# A nanobody against the exposed sheet of a putative pre-16S rRNA nuclease

This site poses a problem of fit more than of charge. On a putative pre-16S rRNA nuclease from Acidobacteriota, a patch of nonpolar strand and loop residues lies between helices that carry arginines. A binder has to cover the greasy middle and accommodate the charged rim, without stranding polar groups where water cannot reach them.

The target: MARILAVDFGEKRIGLATSDASGTLATPRRTVVRKDDGDAAERLRRFCEEEEVELVIFGIPRSPEGAESPFAARIRSFAGKFAAAAGLPVVFHEETLTSDEAARRTGARRGASLDPVAAAVLLEDFLAHRAEAGKARG

The starting nanobody: QVQLQESGGGLVQAGGSLRLSCAASGSTSGILTMGWYRQAPGKEREFVAAIQRDGFPMYADSVKGRFTISRDNAKNTVYLQMNSLKPEDTAVYYCAVVRLGSSVRIYWGQGTQVTVSS

In silico complex, binder last:
């Protein structure tokens, strides 16, 4: 099973969450303050190396019209720079909720940053689709 | 288990073309992303290109405009058309497949050598 990093990309802050080795639990980890894409990609690469991440998912906003938004294109551009730096597989996962809505649904925890919580919600949603896909085959 | 079979590597002169293929077999339901990575001697493995199930491609800057990734979902096969090859493209090219089943797994091919002579 792959150790997974979920990335909730933002222009100023990037939220991180990881799965456990079994791929069952999503744990909020930290926020990376983005100075520029190169610095952020390298910091994510180092995090992946330290945490033995094997797969990275990026949340990408769902468009009601189906056309890709400028922000979705921005996320894909950053993911490309990250993939070039880290050499790890990347998957894009369409969010069923906005980052703001995901934060509201997870609630504010005393002392916790919302960015890592949003990344954990993204990862939980991805893992839930895995379980549903497995049932659909069985 | 997923088995990956890479093909299409070889020796080519600069400016030439090659087409790599990677066919996935076995438990292939739930394949999400298929992609290509490369490793030159003494260097870290680097990302080349990947393609999502819906066909959305992603490329490293160093290969944009020269390489084209595509996939055939019915055959569970990913292709890399490599045009305008340069000596700097010389590397072992690895196929990678991300599968979402009851667990999330990543499968790596054994690699195929691409050598671009000047």
């Amino acid at each position: 099973m792959a150790r997974i990093l979920a990335v909730d990309f933002g222009e100023k802050r990037i939220g991180l969450a990881t799965s456990d080795a079994s791929g069952t639990l999503a744990t909020p980890r930290r926020t990376v303050v983005r100075k520029d894409d190169g610095d952020a990609a390298e910091r994510l690469r180092r995090f992946c190396e330290e945490e033995e991440v094997e797969l990275v998912i990026f949340g990408i906003p769902r468009s009601p019209e189906g056309a890709e938004s400028p922000f979705a294109a921005r996320i894909r551009s950053f993911a490309g720079k990250f993939a070039a730096a880290a050499g790890l597989p990347v998957v894009f996962h369409e969010e069923t909720l906005t980052s703001d809505e995901a934060a509201r649904r997870t609630g504010a925890r005393r002392g916790a940053s919302l960015d890592p919580v949003a990344a954990a919600v993204l990862l939980e949603d991805f893992l839930a689709h895995r379980a549903e896909a497995g049932k659909a085959r069985g | 288990q997923v088995q990956l079979q890479e093909s299409g590597g070889g020796l080519v002169q600069a400016g030439g073309s090659l087409r790599l293929s990677c066919a996935a077999s076995g438990s292939t339901s739930g394949i999400l992303t298929m992609g290509w990575y490369r490793q030159a001697p003494g260097k870290e493995r680097e990302f080349v290109a990947a393609i999502q199930r819906d066909g959305f491609p992603m490329y490293a800057d160093s290969v944009k405009g020269r390489f084209t990734i595509s996939r055939d979902n019915a055959k569970n096969t990913v292709y890399l058309q490599m045009n305008s090859l340069k000596p700097e493209d010389t590397a072992v090219y690895y196929c990678a497949v991300v599968r979402l089943g009851s667990s999330v797994r990543i499968y790596w091919g054994q690699g195929t050598q691409v050598t671009v002579s000047s």

Numbering runs sequentially along each chain and follows no antibody scheme. All structures and effects here come from comparing computed models, not from measurement.

At the start, the binder's CDR3 lies across the target's N-terminus, L55, V91 and the helix bearing F126 and R130. CDR2 meets the target's R76, G80, V90 and F92, while CDR1 reaches V91 and F126 through the binder's L32. Framework residues cover the target's A83, A84 and the loop from G87 to P89. Each step mutates the binder and is judged against the current lead, the best design so far.

## CDR3 and CDR2 over the sheet

Step 1 makes V98K and G101Q in CDR3, and predicted binding worsens sharply. In the lead, V98 rests on the target's L55 and V91, while G101 only grazes its R130 and G134. The variant cannot be placed reliably, so there are no new contacts to read. Burying a lysine against nonpolar side chains is a plausible cause, though the mutations are not separated. Neither is kept.

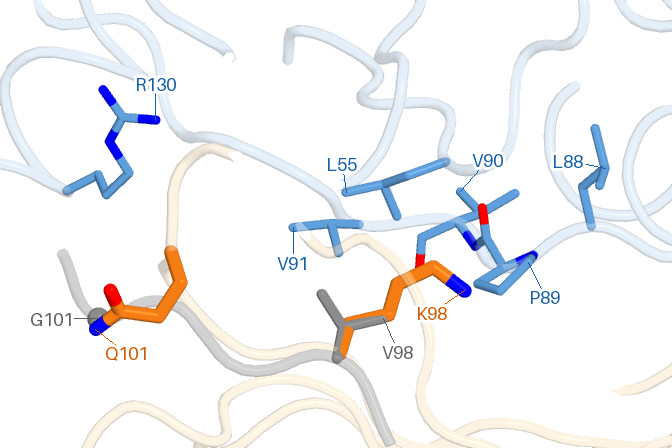
V98K and G101Q, laid onto the earlier design's pose near target L55, V91 and R130, with old side chains gray, new ones orange and target residues blue. Throughout, dashed lines are the polar contacts of just the one model drawn; some don't hold up in repeat predictions, and the text doesn't count them.

Step 2: if the binder takes on M58T in CDR2, its engagement with the target will likely be severely impaired. Methionine spans the target's G80, V90 and F92, whereas threonine reaches only F92. The binder's F56 picks up target E68, but its D54 comes close to the like-charged target E94. A short, polar, branched residue probably fills this space poorly, and M58 stays.

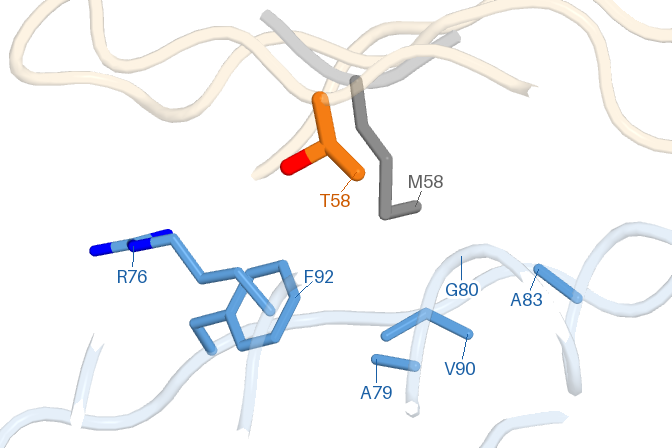
M58T with target G80, V90 and F92.

Carrying F56E in CDR2 and V98A in CDR3, the binder of step 3 is expected to attach much less firmly. Glutamate keeps the phenylalanine's contact with target R76 and adds a salt bridge to it. Alanine, however, gives up target V91 and scarcely reaches L55. I suspect the lost nonpolar cover, although either mutation could contribute. The salt bridge does not rescue the pair, and both are dropped.

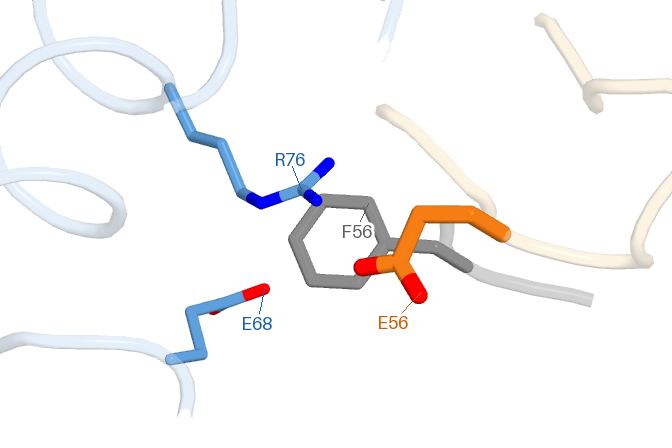
F56E with target E68 and R76.

## CDR1 and the base of CDR3

For step 4, T33S in CDR1, the predicted call is better. Threonine and serine both just brush the target's V90 and V91, so the contacts do not explain the gain from removing a methyl group. T33S enters the current lead.

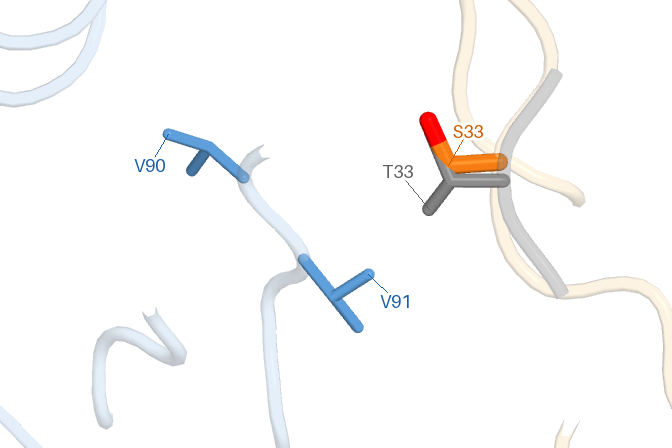
T33S with target V90 and V91.

With S29D, also in CDR1, the binder of step 5 is modelled as a comparable hit to the current lead. Neither serine nor aspartate makes a lasting contact, so the new charge presumably stays in solvent. Elsewhere, the binder's M58 loses touch with target V90 at no evident cost. S29 is retained.

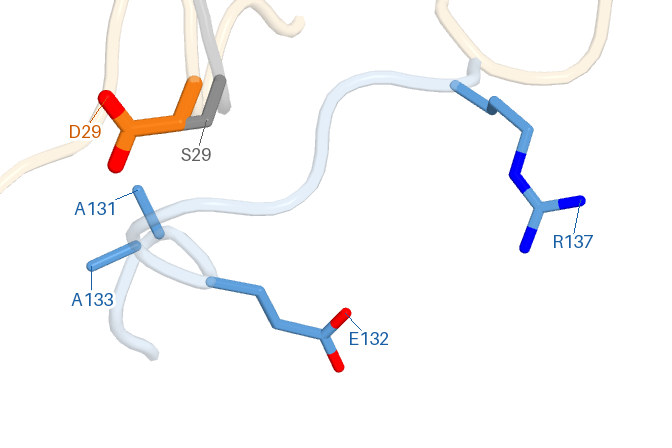
S29D with target A131, E132, A133 and R137.

In step 6, the binder with V98E and S102T in CDR3 is predicted to bind far less avidly than the current lead. V98 now sits against the target's L55, P89 and V91, and S102 only skims its R130. No dependable pose emerges for the variant. A carboxylate would be costly to bury on that nonpolar patch, which makes V98E the likelier cause, though it is not isolated. The lead is unchanged.

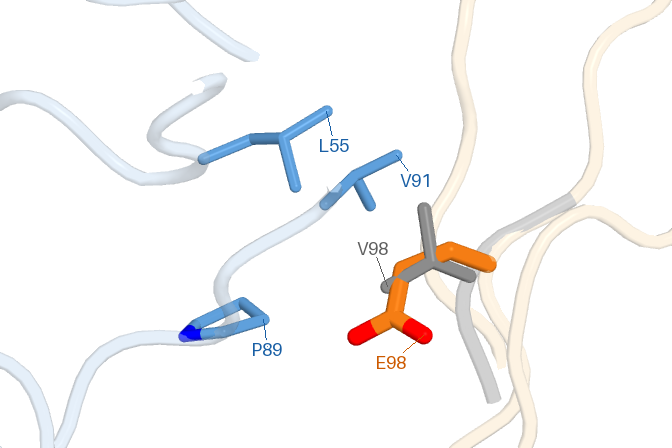
V98E with target L55, P89 and V91.

## The flanks of CDR3 and the neighbouring loops

Step 7 pairs L100I with I106V in CDR3, and predicted binding improves. Leucine at 100 touches only target R130, while isoleucine also reaches F126 and H129 on the same helix. At 106, isoleucine contacts the target's A2, E54, L55 and P89, and valine keeps just P89. One side of the loop gains contact as the other sheds it, so the loop may simply seat better, but neither mutation can claim the credit. Both are carried forward.

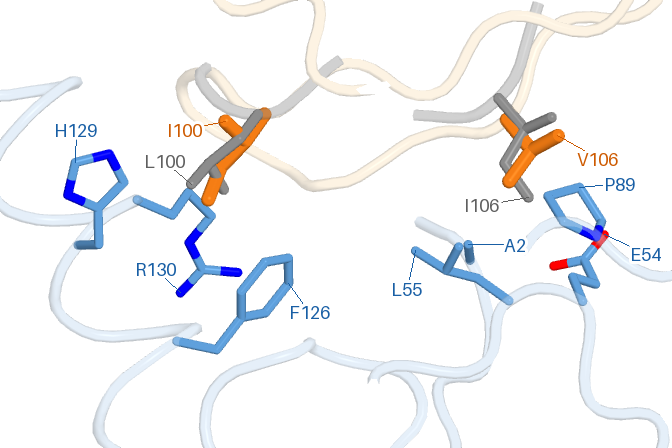
I106V and L100I with target A2, E54, L55, P89, F126, H129 and R130.

If the binder takes on L32R in CDR1 and F56G in CDR2, as in step 8, its engagement will likely be preserved. Arginine keeps the leucine's contact with target V91, loses F126, and hydrogen-bonds to the backbone of target F92. Glycine abandons target R76. Either a gain offsets a loss or neither position matters much, and the pair is not adopted.

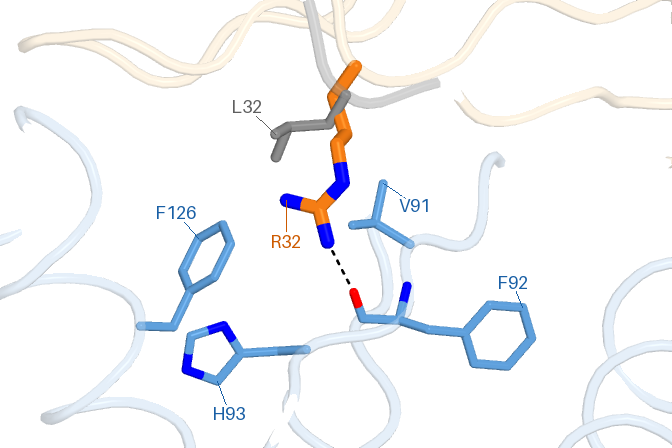
L32R with target V91, F92, H93 and F126.

Carrying V98W alone, the CDR3 variant of step 9 is expected to attach far less firmly. Valine fits against the target's L55, P89 and V91, but with tryptophan the model finds no convincing arrangement. Here the position is isolated, and being hydrophobic is evidently not enough. Taken with the lysine, alanine and glutamate variants, this suggests a snug site that needs a nonpolar residue of about valine's size. V98 stays.

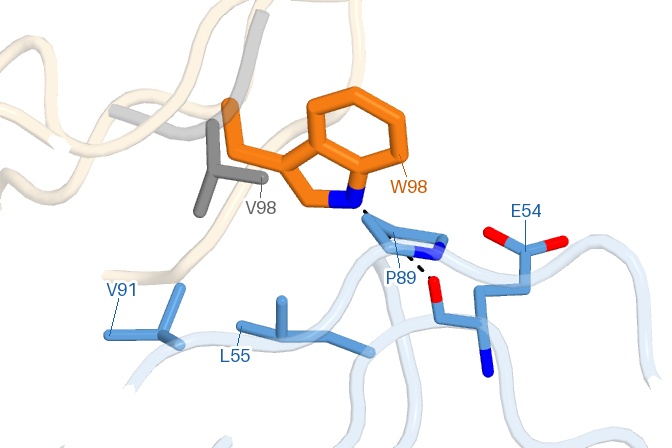
V98W with target E54, L55, P89 and V91.

For step 10, F56I in CDR2 with G101S in CDR3, the computed call is no real difference. Isoleucine leans on target R76 as phenylalanine does, and serine, like glycine, hardly meets target R130. Nearby, the binder's D54 gains a salt bridge to R76, and its Q52 picks up target V91 and moves its hydrogen bond from the backbone of V90 to that of F92. The rearrangement brings no net benefit, and the lead stands.

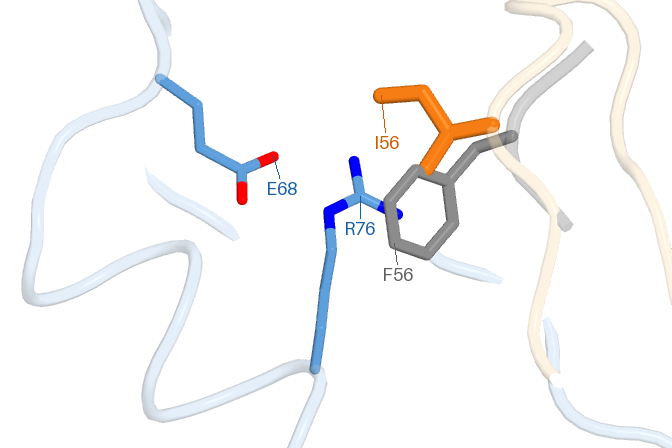
F56I with target E68 and R76.

## The CDR3 tip and the target's N-terminus

With Q52D in CDR2 and V104A in CDR3, the binder of step 11 is modelled as a weaker hit than the current lead. Glutamine hydrogen-bonds to the backbone of target V90 and lies against F92; aspartate trades both for a salt bridge with target R76. V104 makes a backbone-to-backbone hydrogen bond with target A2 and nestles against I4 and R130, whereas alanine keeps only glancing contacts. Either loss could account for the result, and both mutations are discarded.

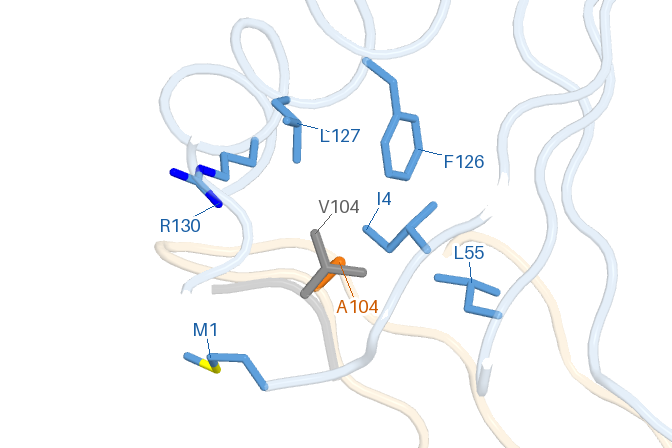
V104A with target M1, I4, L55, F126, L127 and R130.

In step 12, the binder with S102Y and V104R in CDR3 is predicted to bind less avidly than the current lead. The hydrogen bond between S102 and target R130 disappears, and tyrosine only brushes that residue. Arginine at 104 holds none of the valine's contacts, and the binder's R105 meets target I4 instead. The tip seems to have shifted, perhaps because arginine suits neither the nonpolar I4 nor the positive R130, though tyrosine may share the blame. Neither is kept.

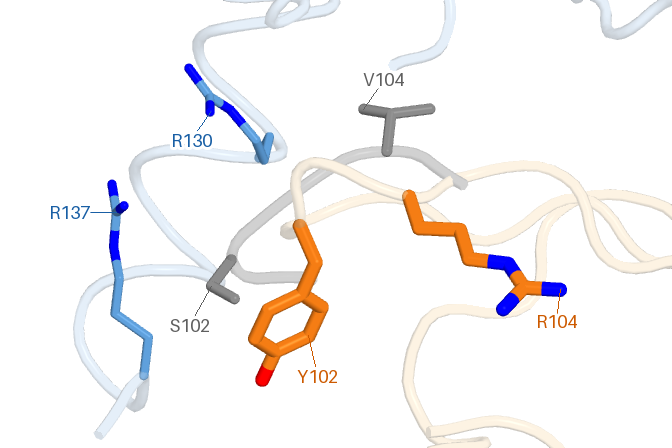
V104R and S102Y near target R130 and R137, with the old binder laid onto the new pose.

Step 13 combines P57L in CDR2 with I100A in CDR3, and predicted binding improves. Neither proline nor leucine at 57 has a persistent target contact. Alanine at 100 keeps target R130 but releases F126 and H129. Elsewhere, the binder's D54 forms a salt bridge with target R76, and its F47 loses target A84. That bridge also appears in step 10 without a gain, so the contacts offer no clear explanation. Replacing proline might let CDR2 relax, but that is conjecture. Both mutations join the lead.

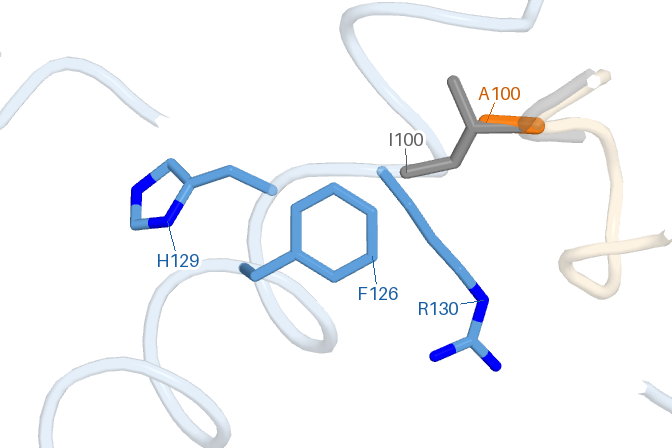
I100A with target F126, H129 and R130.

## CDR2 along the strand edge

If the binder takes on R53K in CDR2, in step 14, its engagement will likely be unchanged. Arginine makes only a fleeting approach to target A133, and lysine has no regular partner. The swap conserves charge at a peripheral position, which fits the neutral result. R53 remains.

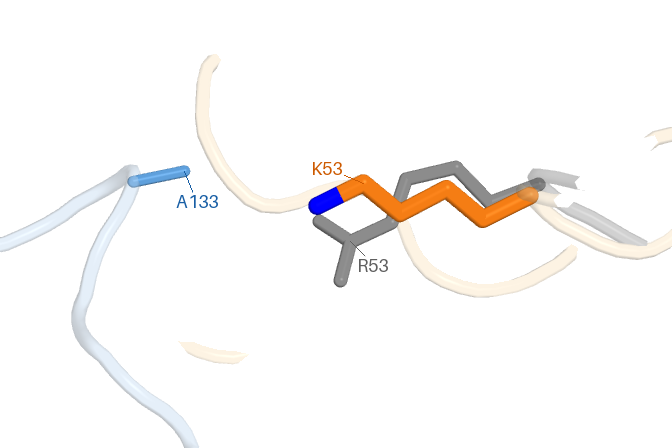
R53K with target A133.

Carrying M58W in CDR2 and V106L in CDR3, the binder of step 15 is expected to attach less firmly. Methionine in this lead touches only target F92, while tryptophan also covers A79, G80, A83 and V90. Leucine keeps target P89 but exchanges L55, which V106 now reaches, for E54. The binder's Q52 gains a hydrogen bond to the backbone of F92, yet its V98 loses P89. The added bulk at either position may lift the binder off the central patch, and the pair is rejected.

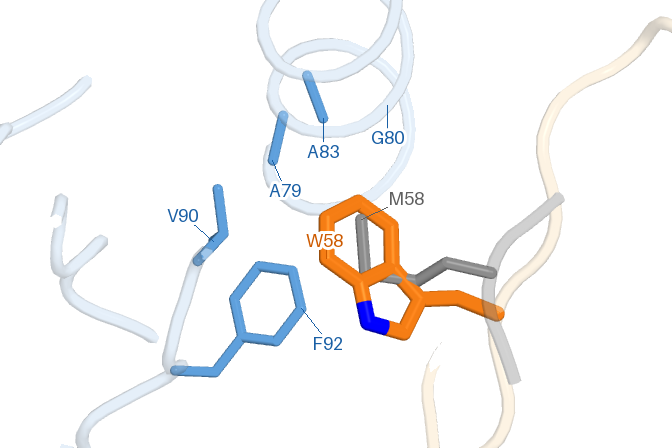
M58W with target A79, G80, A83, V90 and F92.

For step 16, F56Y in CDR2 with R99H in CDR3, the predicted call is no difference. Tyrosine lies against the target's R76 and F92 just as phenylalanine does, so the hydroxyl appears to add little. Neither arginine nor histidine at 99 holds on to the target. The lead is retained.

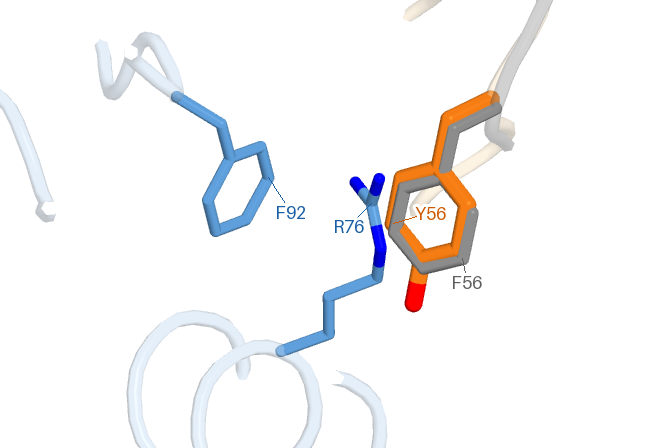
F56Y with target R76 and F92.

## What this target wants

The best design is the lead from step 13, which differs from the start by T33S, P57L, L100A and I106V. It is predicted to bind far better than the starting nanobody, and its interface is modelled with confidence.

Its sequence: QVQLQESGGGLVQAGGSLRLSCAASGSTSGILSMGWYRQAPGKEREFVAAIQRDGFLMYADSVKGRFTISRDNAKNTVYLQMNSLKPEDTAVYYCAVVRAGSSVRVYWGQGTQVTVSS

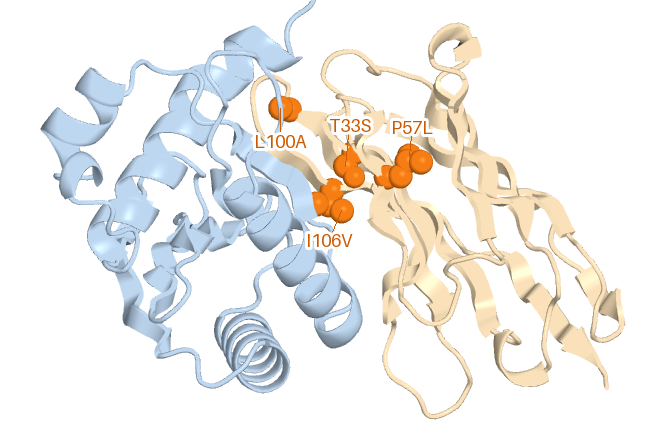
The whole final complex, with the target pale blue, the binder pale orange and the side chains that differ from the start as orange spheres.

The predictions favor close nonpolar fit in the middle of the site. The binder's position 98 wants valine against the target's L55, P89 and V91; variants with a charged, smaller or much larger residue there all fare far worse. Position 58 favors the flexible methionine beside target F92. On the evidence of paired mutations, V104 is worth keeping against target I4, F126 and R130, along with its backbone bond to A2, as are the hydrogen bonds from binder Q52 to target V90 and from binder S102 to target R130. The framework's Y37, F47 and W108, never varied here, cover target A83 and the loop through P89.

Around that core, the models favor modest side chains on the binder: serine at 33, alanine at 100 together with leucine at 57, and valine at 106. Its positions 29, 53 and 99 appear tolerant, and 56 accepts several uncharged residues. The predictions argue against burying charge on the sheet, adding bulk merely to touch more surface, or giving up central contacts for a salt bridge to target R76.